# Antibody contacts on a bacterial cyclic nucleotide-binding protein

This site on a bacterial cyclic nucleotide-binding protein poses a mixed chemical problem. Its largely helical surface sets aromatic and aliphatic side chains near acids, lysines and small polar groups. A binder, here an antibody Fv, has to cover nonpolar surface while compensating polar groups for the water it displaces.

Target sequence: MPMENATILPILQKIPLFSELNSEDHAEIIKHIALNYFPVNYTLFKEGDMGDKLYIIKSGFVKIVHPSSENEPIATLGPNEFFGEMALFEERPRSASAITTADCEIFLLEKSDFYNLVLKNQSIAGKLSEEFLNRVKNNQEKSNLL

Starting Fv: VH: EVQLQQSGPELVQPGASVKISCKTSGYDITYSLLHWVKQSHGKSLEWIGGIFEILNIISYKQSFKDKATLTVDKSSSTAYMELNSLTSEDSAVYYCATGRLTYWGQGTLVTVSA VL: DILLTQSPAILSVSPGERVSFSCRASQSVSRFLHWFQQRINGSPRLLIEYGNKLASGIPSRFSGSGSGTDFTLTINSVESEDIADYYCQQDGGQVITFGSGTKLEIK

Modelled complex:
């Protein structure tokens, strides 16, 4: 998966949880990322589901919808964008649904694989501790959509 | 500013247990990693373990796995380390520290009487 | 566990001298090596992180170099306030380890 590694690395540098990690940390995380294919109109998760994955769009588009709001999406995400990162560290239900609006290629990182990385590397654990504190205080809008 | 305030010195008898506290301010231990470190007199620093509360991860150095128990009380923003079955080899200063070891408590002297 | 070997155990220098501290890891720690100062009766104080990054509030006379297994802490011009023990520390694996320390004495 070397070509996919070159695609994913720049995106990891934009994700707040991983932005302060060095290239060796990113390489370790990439080993746990799998590419998946989803057809158009596929429900990736529903409002109320417990989150267990981070999603990174390689190709296609995903809409974020709230079932109790009007018919318009809260957001539409495209290539090189990510969502669901809050699932990696918070035990709360998804606040919205995520549905593909085209055929998609999406990189997935499982919560369980993420926890194993933290267990294996105290440097990663320490950096993520700082990032969790920052995220809680800042309450970033795009993170809350996921 | 981040501050870690530890409980005061302890004089204990062999075979007893002791519980050391580390109260944090400016550092929300609900969402963060906290480490514990031992320093015996005239010796280097020895990592005991760390507790990463939000992830439900507690890590121990193997030699401390049956000696130390790490907990967090979220409501009081206080971390605890309990040391059991104390011997003279447990006499040391014990520190708590933040996840990147940037901020340290003042240390707690534990003396196990002969 | 990754062993950190510091040498020498004691450095005795005059004020204004340049001094270097050595730390060798038993296996590569990449750049995950950090340096601490501990004055008598004090808590450890972070000086250098990731081999060469000066920590906040640390005087520029301190610097670090190295990666992999061999690391050096340098004080360009020693001052009397630098009397302390110096430790290297790694966090690149499951277990955090510290070196045995080097004591700096000022003549």
């Amino acid at each position: 998966m070397p070509m996919e590694n070159a695609t994913i690395l720049p995106i990891l540098q934009k994700i707040p949880l991983f932005s302060e990690l060095n290239s060796e940390d990113h390489a370790e995380i990439i080993k746990h990322i799998a590419l998946n294919y989803f057809p158009v109109n596929y429900t990736l998760f529903k409002e109320g589901d417990m989150g267990d994955k981070l999603y990174i769009i390689k190709s296609g588009f995903v809409k974020i919808v709230h079932p109790s709001s009007e018919n318009e999406p809260i957001a539409t995400l495209g290539p090189n964008e990510f969502f669901g990162e809050m699932a990696l560290f918070e035990e709360r239900p998804r606040s919205a649904s995520a549905i593909t609006t085209a055929d998609c290629e999406i990189f997935l990182l499982e919560k369980s694989d993420f926890y194993n990385l933290v267990l294996k590397n105290q440097s990663i654990a320490g950096k993520l501790s700082e990032e969790f504190l920052n995220r809680v205080k800042n309450n970033q809008e795009k993170s809350n959509l996921l | 500013e981040v501050q870690l305030q530890q409980s005061g010195p302890e004089l204990v008898q062999p075979g007893a247990s002791v519980k050391i506290s580390c109260k944090t301010s400016g550092y929300d231990i609900t969402y963060s990693l906290l480490h514990w470190v031992k320093q015996s007199h005239g010796k280097s620093l020895e990592w005991i373990g760390g507790i990463f509360e939000i992830l439900n991860i507690i890590s121990y150095k193997q030699s401390f796995k049956d000696k130390a128990t790490l907990t967090v009380d979220k409501s009081s923003s206080t971390a605890y380390m309990e040391l059991n079955s104390l011997t003279s080899e447990d006499s040391a200063v014990y520190y708590c520290a933040t996840g990147r070891l940037t901020y340290w408590g003042q240390g707690t002297l534990v003396t196990v009487s002969a | 566990d990754i062993l950190l070997t510091q040498s020498p155990a004691i450095l005795s220098v005059s004020p204004g001298e340049r001094v270097s501290f050595s730390c060798r890891a038993s296996q590569s720690v990449s750049r995950f090596l950090h340096w601490f100062q501990q004055r008598i009766n004090g808590s450890p104080r972070l000086l250098i992180e990731y081999g060469n990054k000066l920590a906040s509030g640390i005087p520029s006379r301190f610097s670090g170099s190295g990666s992999g297994t061999d690391f050096t802490l340098t004080i360009n011009s020693v001052e009397s306030e630098d009397i302390a023990d110096y430790y290297c520390q790694q966090d690149g694996g499951q277990v955090i380890t510290f070196g045995s320390g080097t004591k700096l004495e000022i003549k």

All structures and binding effects here are computed, not measured. Numbering is sequential along each chain rather than following an antibody scheme. Each mutant is built from and compared with the parent sequence, meaning the best design so far.

## 1. Heavy-chain Tyr31, His35 and Gly99

If heavy-chain Tyr31 to Gly, His35 to Val and Gly99 to Lys are introduced, the predicted verdict is severe impairment. Heavy-chain Tyr31 originally rests on target Val136, while positions 35 and 99 skim target Gln122 and Gly126. The mutant has no reliable placement, so lost ring packing and crowding by lysine are only possible explanations.

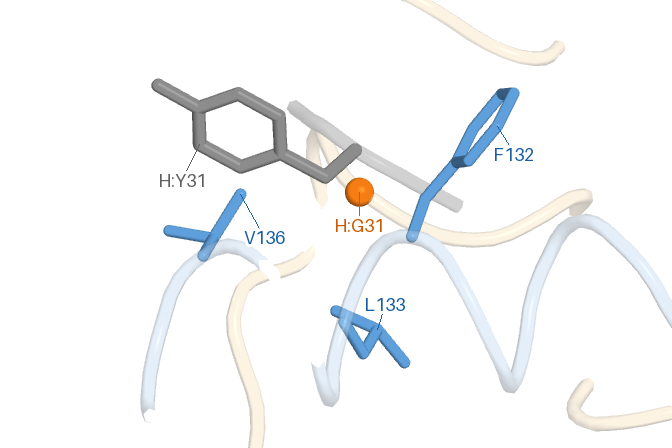
Heavy-chain Tyr31 to Gly is overlaid on the parent pose near target Phe132, Leu133 and Val136, with the old side chain gray, the new orange and target residues blue. Here and below, any dashes link polar atoms that lie close in one sampled model; a bond that most other predictions lack is treated as absent in the text.

## 2. Heavy-chain Gly99, light-chain Tyr50 and Asp91

There is reason to expect that heavy-chain Gly99 to Arg, with light-chain Tyr50 to Asn and Asp91 to Glu, makes binding much weaker. In the parent sequence, light-chain Tyr50 meets target Lys127, and light-chain Asp91 shares a backbone hydrogen bond with target Ser123. The larger replacements may fit poorly, but no dependable complex emerges to show this.

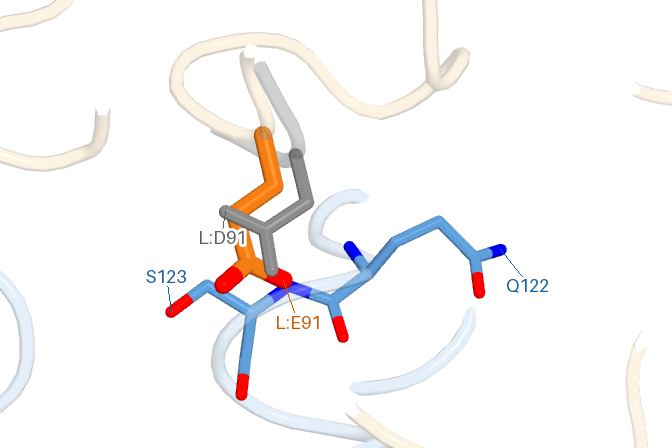
Light-chain Asp91 to Glu is overlaid on the parent pose beside target Gln122 and Ser123.

## 3. Heavy-chain Leu55, light-chain Gln94

Introduce heavy-chain Leu55 to Phe and light-chain Gln94 to Glu, and what you get is no appreciable shift in predicted binding. The new ring trades target Phe132 for Phe114, and the glutamate preserves backbone hydrogen bonds to target Lys120 and Gln122. Heavy-chain Tyr27 loses its hydrogen bond to target Ser129. Gains and losses may cancel, and neither swap is kept.

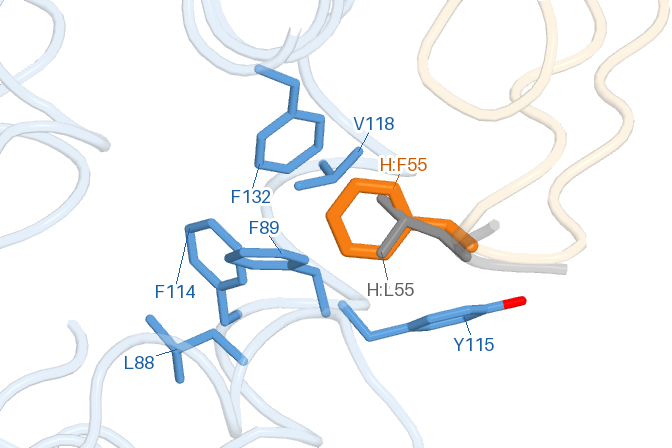
Heavy-chain Leu55 to Phe appears among target Phe89, Phe114, Tyr115, Val118 and Phe132.

## 4. Heavy-chain Ser32, Leu33 and Ile54

In silico, heavy-chain Ser32 to Arg, Leu33 to Val and Ile54 to Val should sharply lower affinity. The original residues touch target Leu133, Ala125 and the Phe89/Phe132 pair, respectively. Putting a charge near leucine while shortening nonpolar side chains may spoil the fit, though the mutant's position is uncertain.

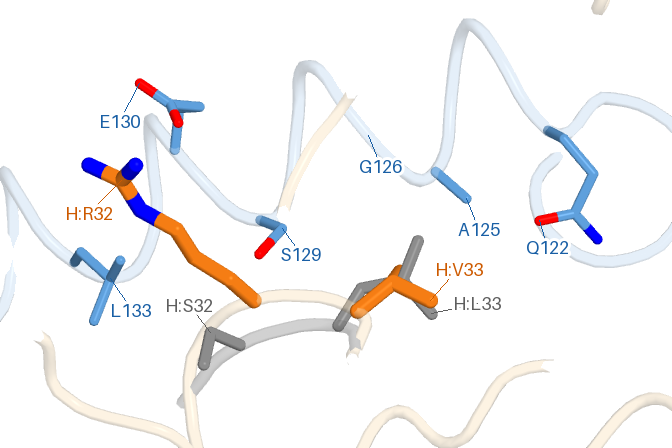
Heavy-chain Leu33 to Val and Ser32 to Arg are overlaid on the parent pose near target Ala125, Ser129 and Leu133.

## 5. Heavy-chain Ile54 and Leu55, light-chain Phe32

The mutant with heavy-chain Ile54 to Val and Leu55 to Phe, plus light-chain Phe32 to Arg, behaves as an improved binder in the model. Heavy-chain Val54 keeps target Phe89 but releases Phe132. The ring beside it gives up target Val118, reaches Phe114 and Leu128, and retains Phe89, Tyr115 and Phe132. Light-chain Arg32 forms a salt bridge with target Asp25, an acid that phenylalanine could only lean against.

Because heavy-chain Phe55 also occurs in the neutral mutant 3, the gain may depend on its smaller neighbour or the new charge pair. All three swaps enter the parent sequence.

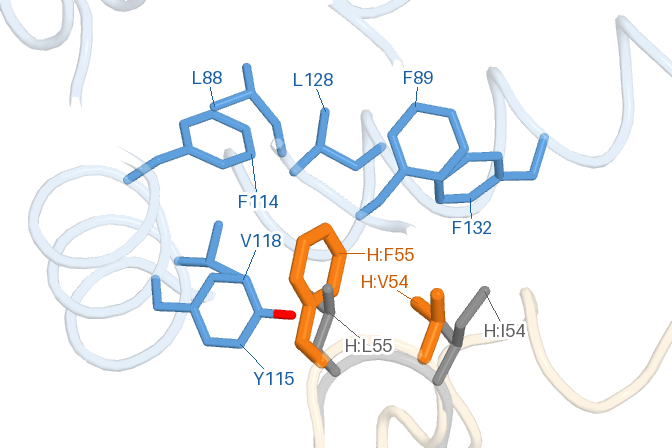
Heavy-chain Leu55 to Phe and Ile54 to Val appear with target Phe89, Phe114, Tyr115, Leu128 and Phe132.

## 6. Heavy-chain Tyr31, Ser32 and Phe55

If heavy-chain Tyr31 to Arg, Ser32 to Asn and Phe55 to Val are introduced, the computed verdict is a large loss of binding. Heavy-chain Tyr31, now lying against target Phe89 and Phe132, gives way to an arginine that pairs with target Glu90 but approaches the like-charged Arg92. The asparagine hydrogen-bonds to target Ser129, while the new valine only grazes target Tyr115 and Val118. The polar gains apparently cannot repay the lost aromatic packing.

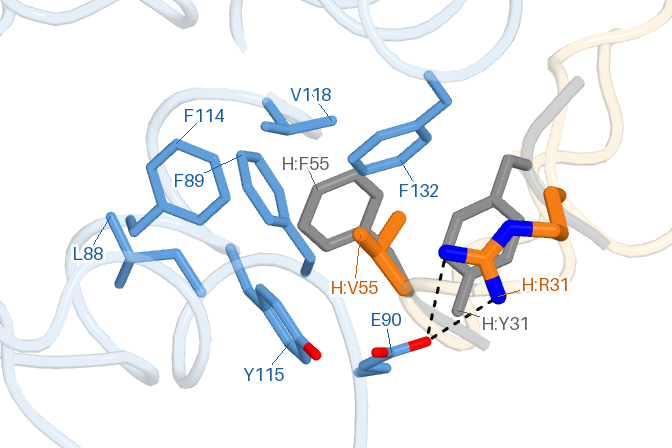
Heavy-chain Phe55 to Val and Tyr31 to Arg appear with target Phe89, Glu90, Tyr115 and Phe132.

## 7. Heavy-chain Tyr31 and Leu33

There is reason to expect that heavy-chain Tyr31 to Lys and Leu33 to Lys make binding far weaker. The Fv adopts a different pose, with position 31 moving from target Phe89 and Phe132 to Tyr115, Asn116 and Leu119. Position 33 leaves target Ala125 and Ser129 and scarcely reaches Glu91. The cost of burying lysines may explain the move.

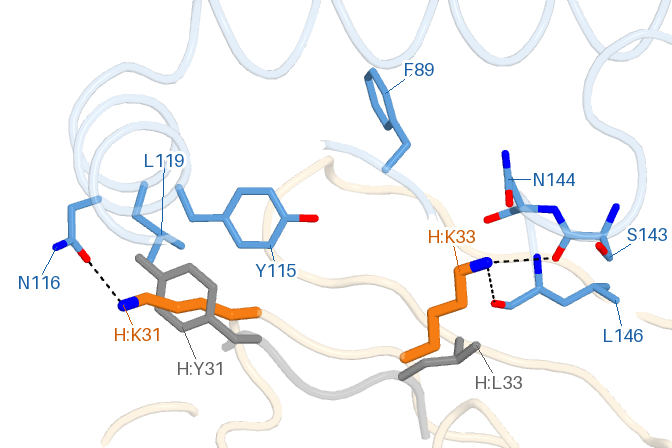
Heavy-chain Tyr31 to Lys and Leu33 to Lys appear with target Tyr115, Asn116 and Leu119, the parent overlaid on the new pose.

## 8. Heavy-chain Phe52 and Arg100, light-chain Arg32

Introduce heavy-chain Phe52 to Trp and Arg100 to Asp with light-chain Arg32 to Ser, and you get a steep decline in predicted binding. The swaps remove the arginines paired with target Glu130 and Asp25. They also enlarge a ring already surrounded by target Val118, Ala125, Leu128, Ser129 and Phe132. Either could matter, and no trustworthy pose results.

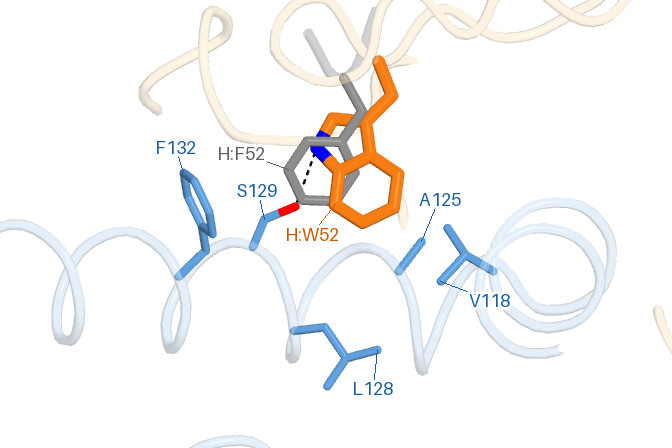
Heavy-chain Phe52 to Trp appears among target Val118, Ala125, Leu128, Ser129 and Phe132.

## 9. Light-chain Arg32, Asp91 and Gly93

In silico, light-chain Arg32 to Gly, Asp91 to Lys and Gly93 to Arg should greatly reduce affinity. Target Asp25 loses its partner, and long cations arrive where the light-chain backbone bonds to the backbone of target Ser123 and Gln122. They may obstruct that close approach, although the new contacts cannot be assigned.

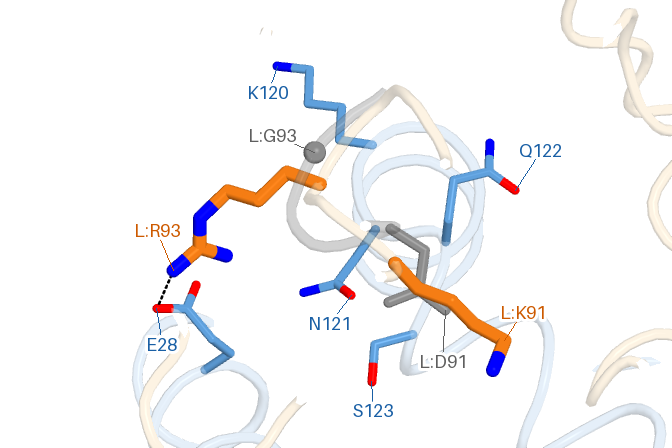
Light-chain Gly93 to Arg and Asp91 to Lys appear near target Lys120, Gln122 and Ser123.

## 10. Heavy-chain Tyr27 and Leu33, light-chain Asp91

The mutant with heavy-chain Tyr27 to Phe and Leu33 to Arg, plus light-chain Asp91 to Ile, is modelled as a badly compromised binder. In the parent sequence these positions meet target Leu133, Ala125 and Gln122/Ser123, respectively. Arginine seems ill suited to the nonpolar alanine contact, but without a credible complex this is conjecture.

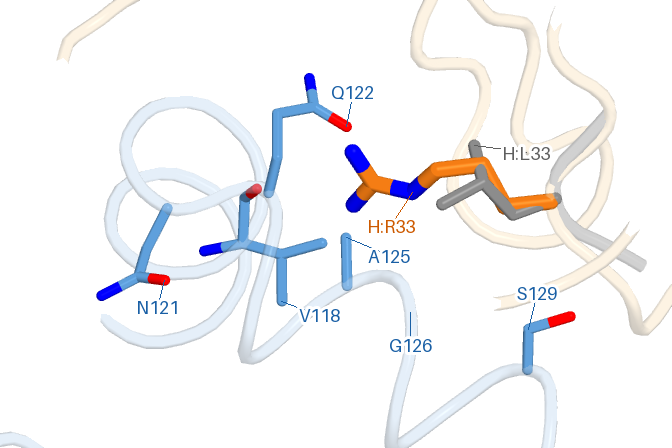
Heavy-chain Leu33 to Arg is overlaid on the parent pose near target Gln122, Ala125 and Ser129.

## 11. Heavy-chain Tyr27 and Tyr31

If heavy-chain Tyr27 to Arg and Tyr31 to Ala are introduced, the expected verdict is major impairment. The swaps remove rings covering target Leu133, Phe89 and Phe132, and the Fv can no longer be placed reliably. Lost nonpolar coverage is a plausible cause.

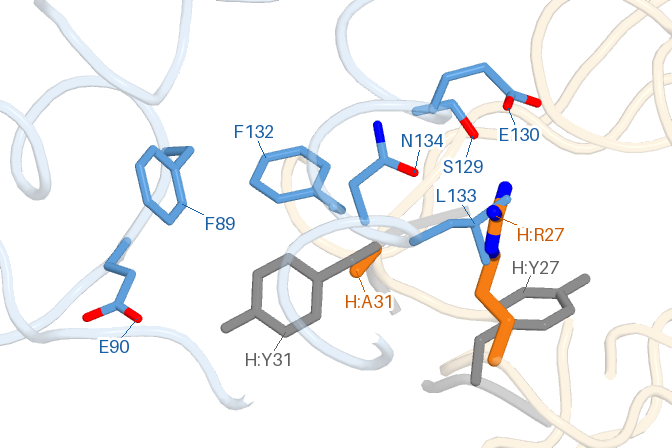
Heavy-chain Tyr31 to Ala and Tyr27 to Arg are overlaid on the parent pose near target Phe89, Phe132 and Leu133.

## 12. Heavy-chain Thr102, light-chain Gln94

There is reason to expect that heavy-chain Thr102 to Asn and light-chain Gln94 to Met leave binding about the same. Asparagine adds a hydrogen bond to target Glu130 where threonine has no lasting contact, perhaps merely replacing a bond to water. Methionine retains the backbone bonds to target Lys120 and Gln122. The parent sequence stands.

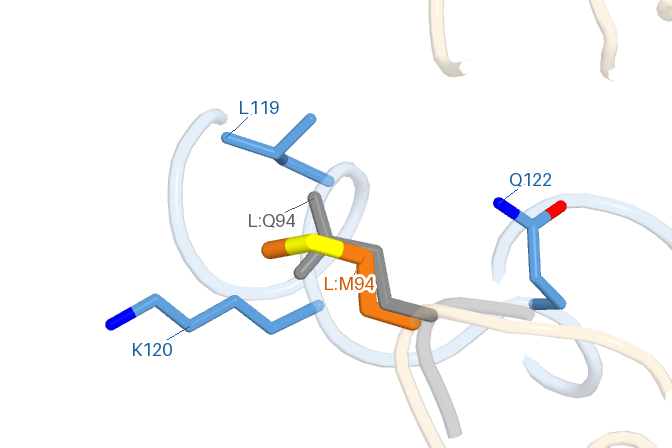
Light-chain Gln94 to Met appears beside target Leu119, Lys120 and Gln122.

## 13. Heavy-chain Phe52 and Tyr103

Introduce heavy-chain Phe52 to Met and Tyr103 to His, and you get a large drop in computed binding. The phenylalanine lies broadly against the target around Ala125, whereas the tyrosine only brushes target Lys137. That suggests position 52 needs its flat ring, but the swaps are not separated and the new pose is unresolved.

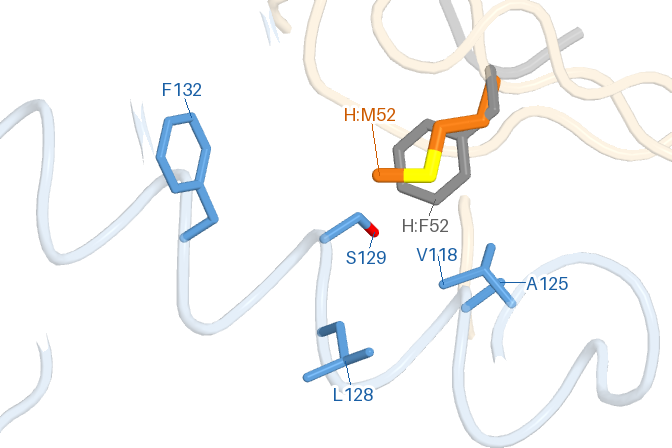
Heavy-chain Phe52 to Met appears among target Val118, Ala125, Leu128 and Phe132.

## 14. Heavy-chain Phe55 and Arg100, light-chain Arg32

In silico, heavy-chain Phe55 to Ile and Arg100 to Gln, with light-chain Arg32 to Phe, should lower affinity drastically. Isoleucine holds target Tyr115 and Phe132 but loses Phe89, Phe114 and Leu128. The salt bridges to target Glu130 and Asp25 disappear and the pose shifts, so packing and charge probably both contribute.

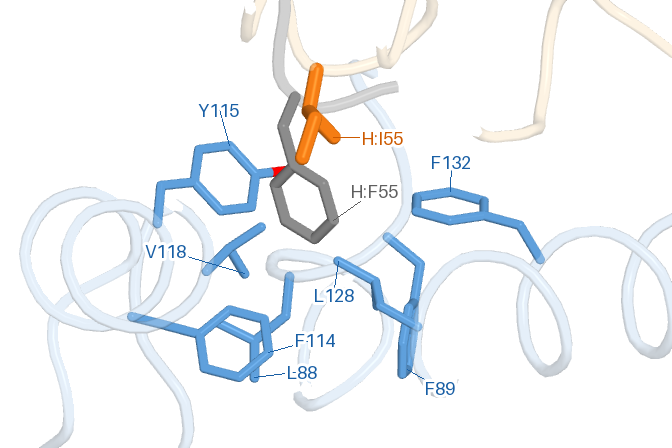
Heavy-chain Phe55 to Ile appears with target Phe89, Phe114, Tyr115, Leu128 and Phe132.

## 15. Light-chain Tyr50 and Gln94

The mutant with light-chain Tyr50 to Asp and Gln94 to Glu behaves as an improved binder in the prediction. Glutamate keeps the backbone bonds and adds a salt bridge to target Lys120. Aspartate hardly reaches target Lys127, against which the tyrosine rests, and heavy-chain Arg100 now lies near that like charge.

The salt bridge may explain the gain, but the same glutamate forms none in the neutral mutant 3, so neither swap earns sole credit. Both are kept.

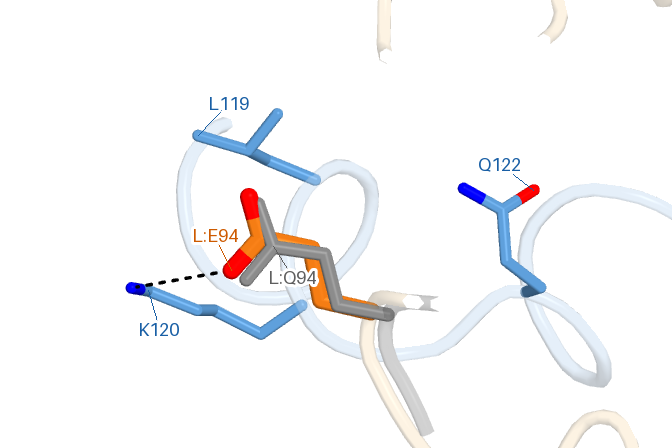
Light-chain Gln94 to Glu appears beside target Leu119, Lys120 and Gln122.

## What this target wants from a binder

Mutant 15 is the best design overall and is predicted to bind far better than the starting Fv, with a confidently modelled interface. It carries heavy-chain Val54 and Phe55 and light-chain Arg32, Asp50 and Glu94.

Final Fv: VH: EVQLQQSGPELVQPGASVKISCKTSGYDITYSLLHWVKQSHGKSLEWIGGIFEVFNIISYKQSFKDKATLTVDKSSSTAYMELNSLTSEDSAVYYCATGRLTYWGQGTLVTVSA VL: DILLTQSPAILSVSPGERVSFSCRASQSVSRRLHWFQQRINGSPRLLIEDGNKLASGIPSRFSGSGSGTDFTLTINSVESEDIADYYCQQDGGEVITFGSGTKLEIK

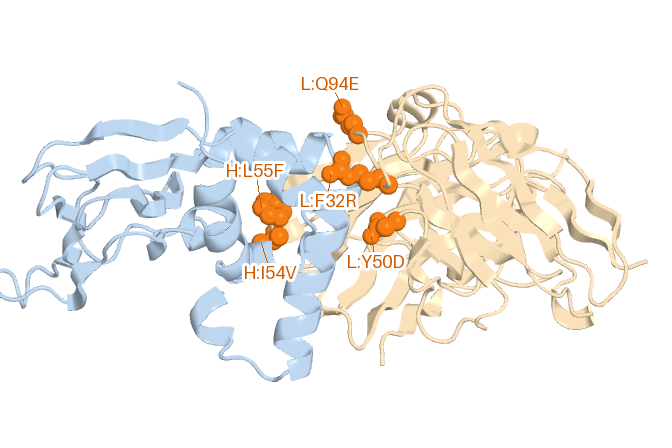
The final complex shows the target in pale blue and the binder in pale orange, with side chains changed from the start as orange spheres.

The predictions favor a nonpolar heavy-chain core. Aromatic rings at positions 27, 31, 52 and 55 and aliphatic groups at 33, 54 and 57 cover the target surface around Phe89, Tyr115, Val118, Ala125, Phe132 and Leu133.

Around that core they favor complementary charge: light-chain Arg32 for target Asp25, light-chain Glu94 for target Lys120, and heavy-chain Arg100 near target Glu130. Light-chain positions 91, 93 and 94 supply backbone hydrogen bonds, with Asp and Gly retained at the first two and some side-chain freedom at the third.

They disfavor combinations that strip the core rings, put charges at heavy-chain positions 31 to 33, remove the paired arginines, or enlarge heavy-chain Gly99 or light-chain Gly93. Since every mutant combines swaps, these preferences for individual positions remain inferences.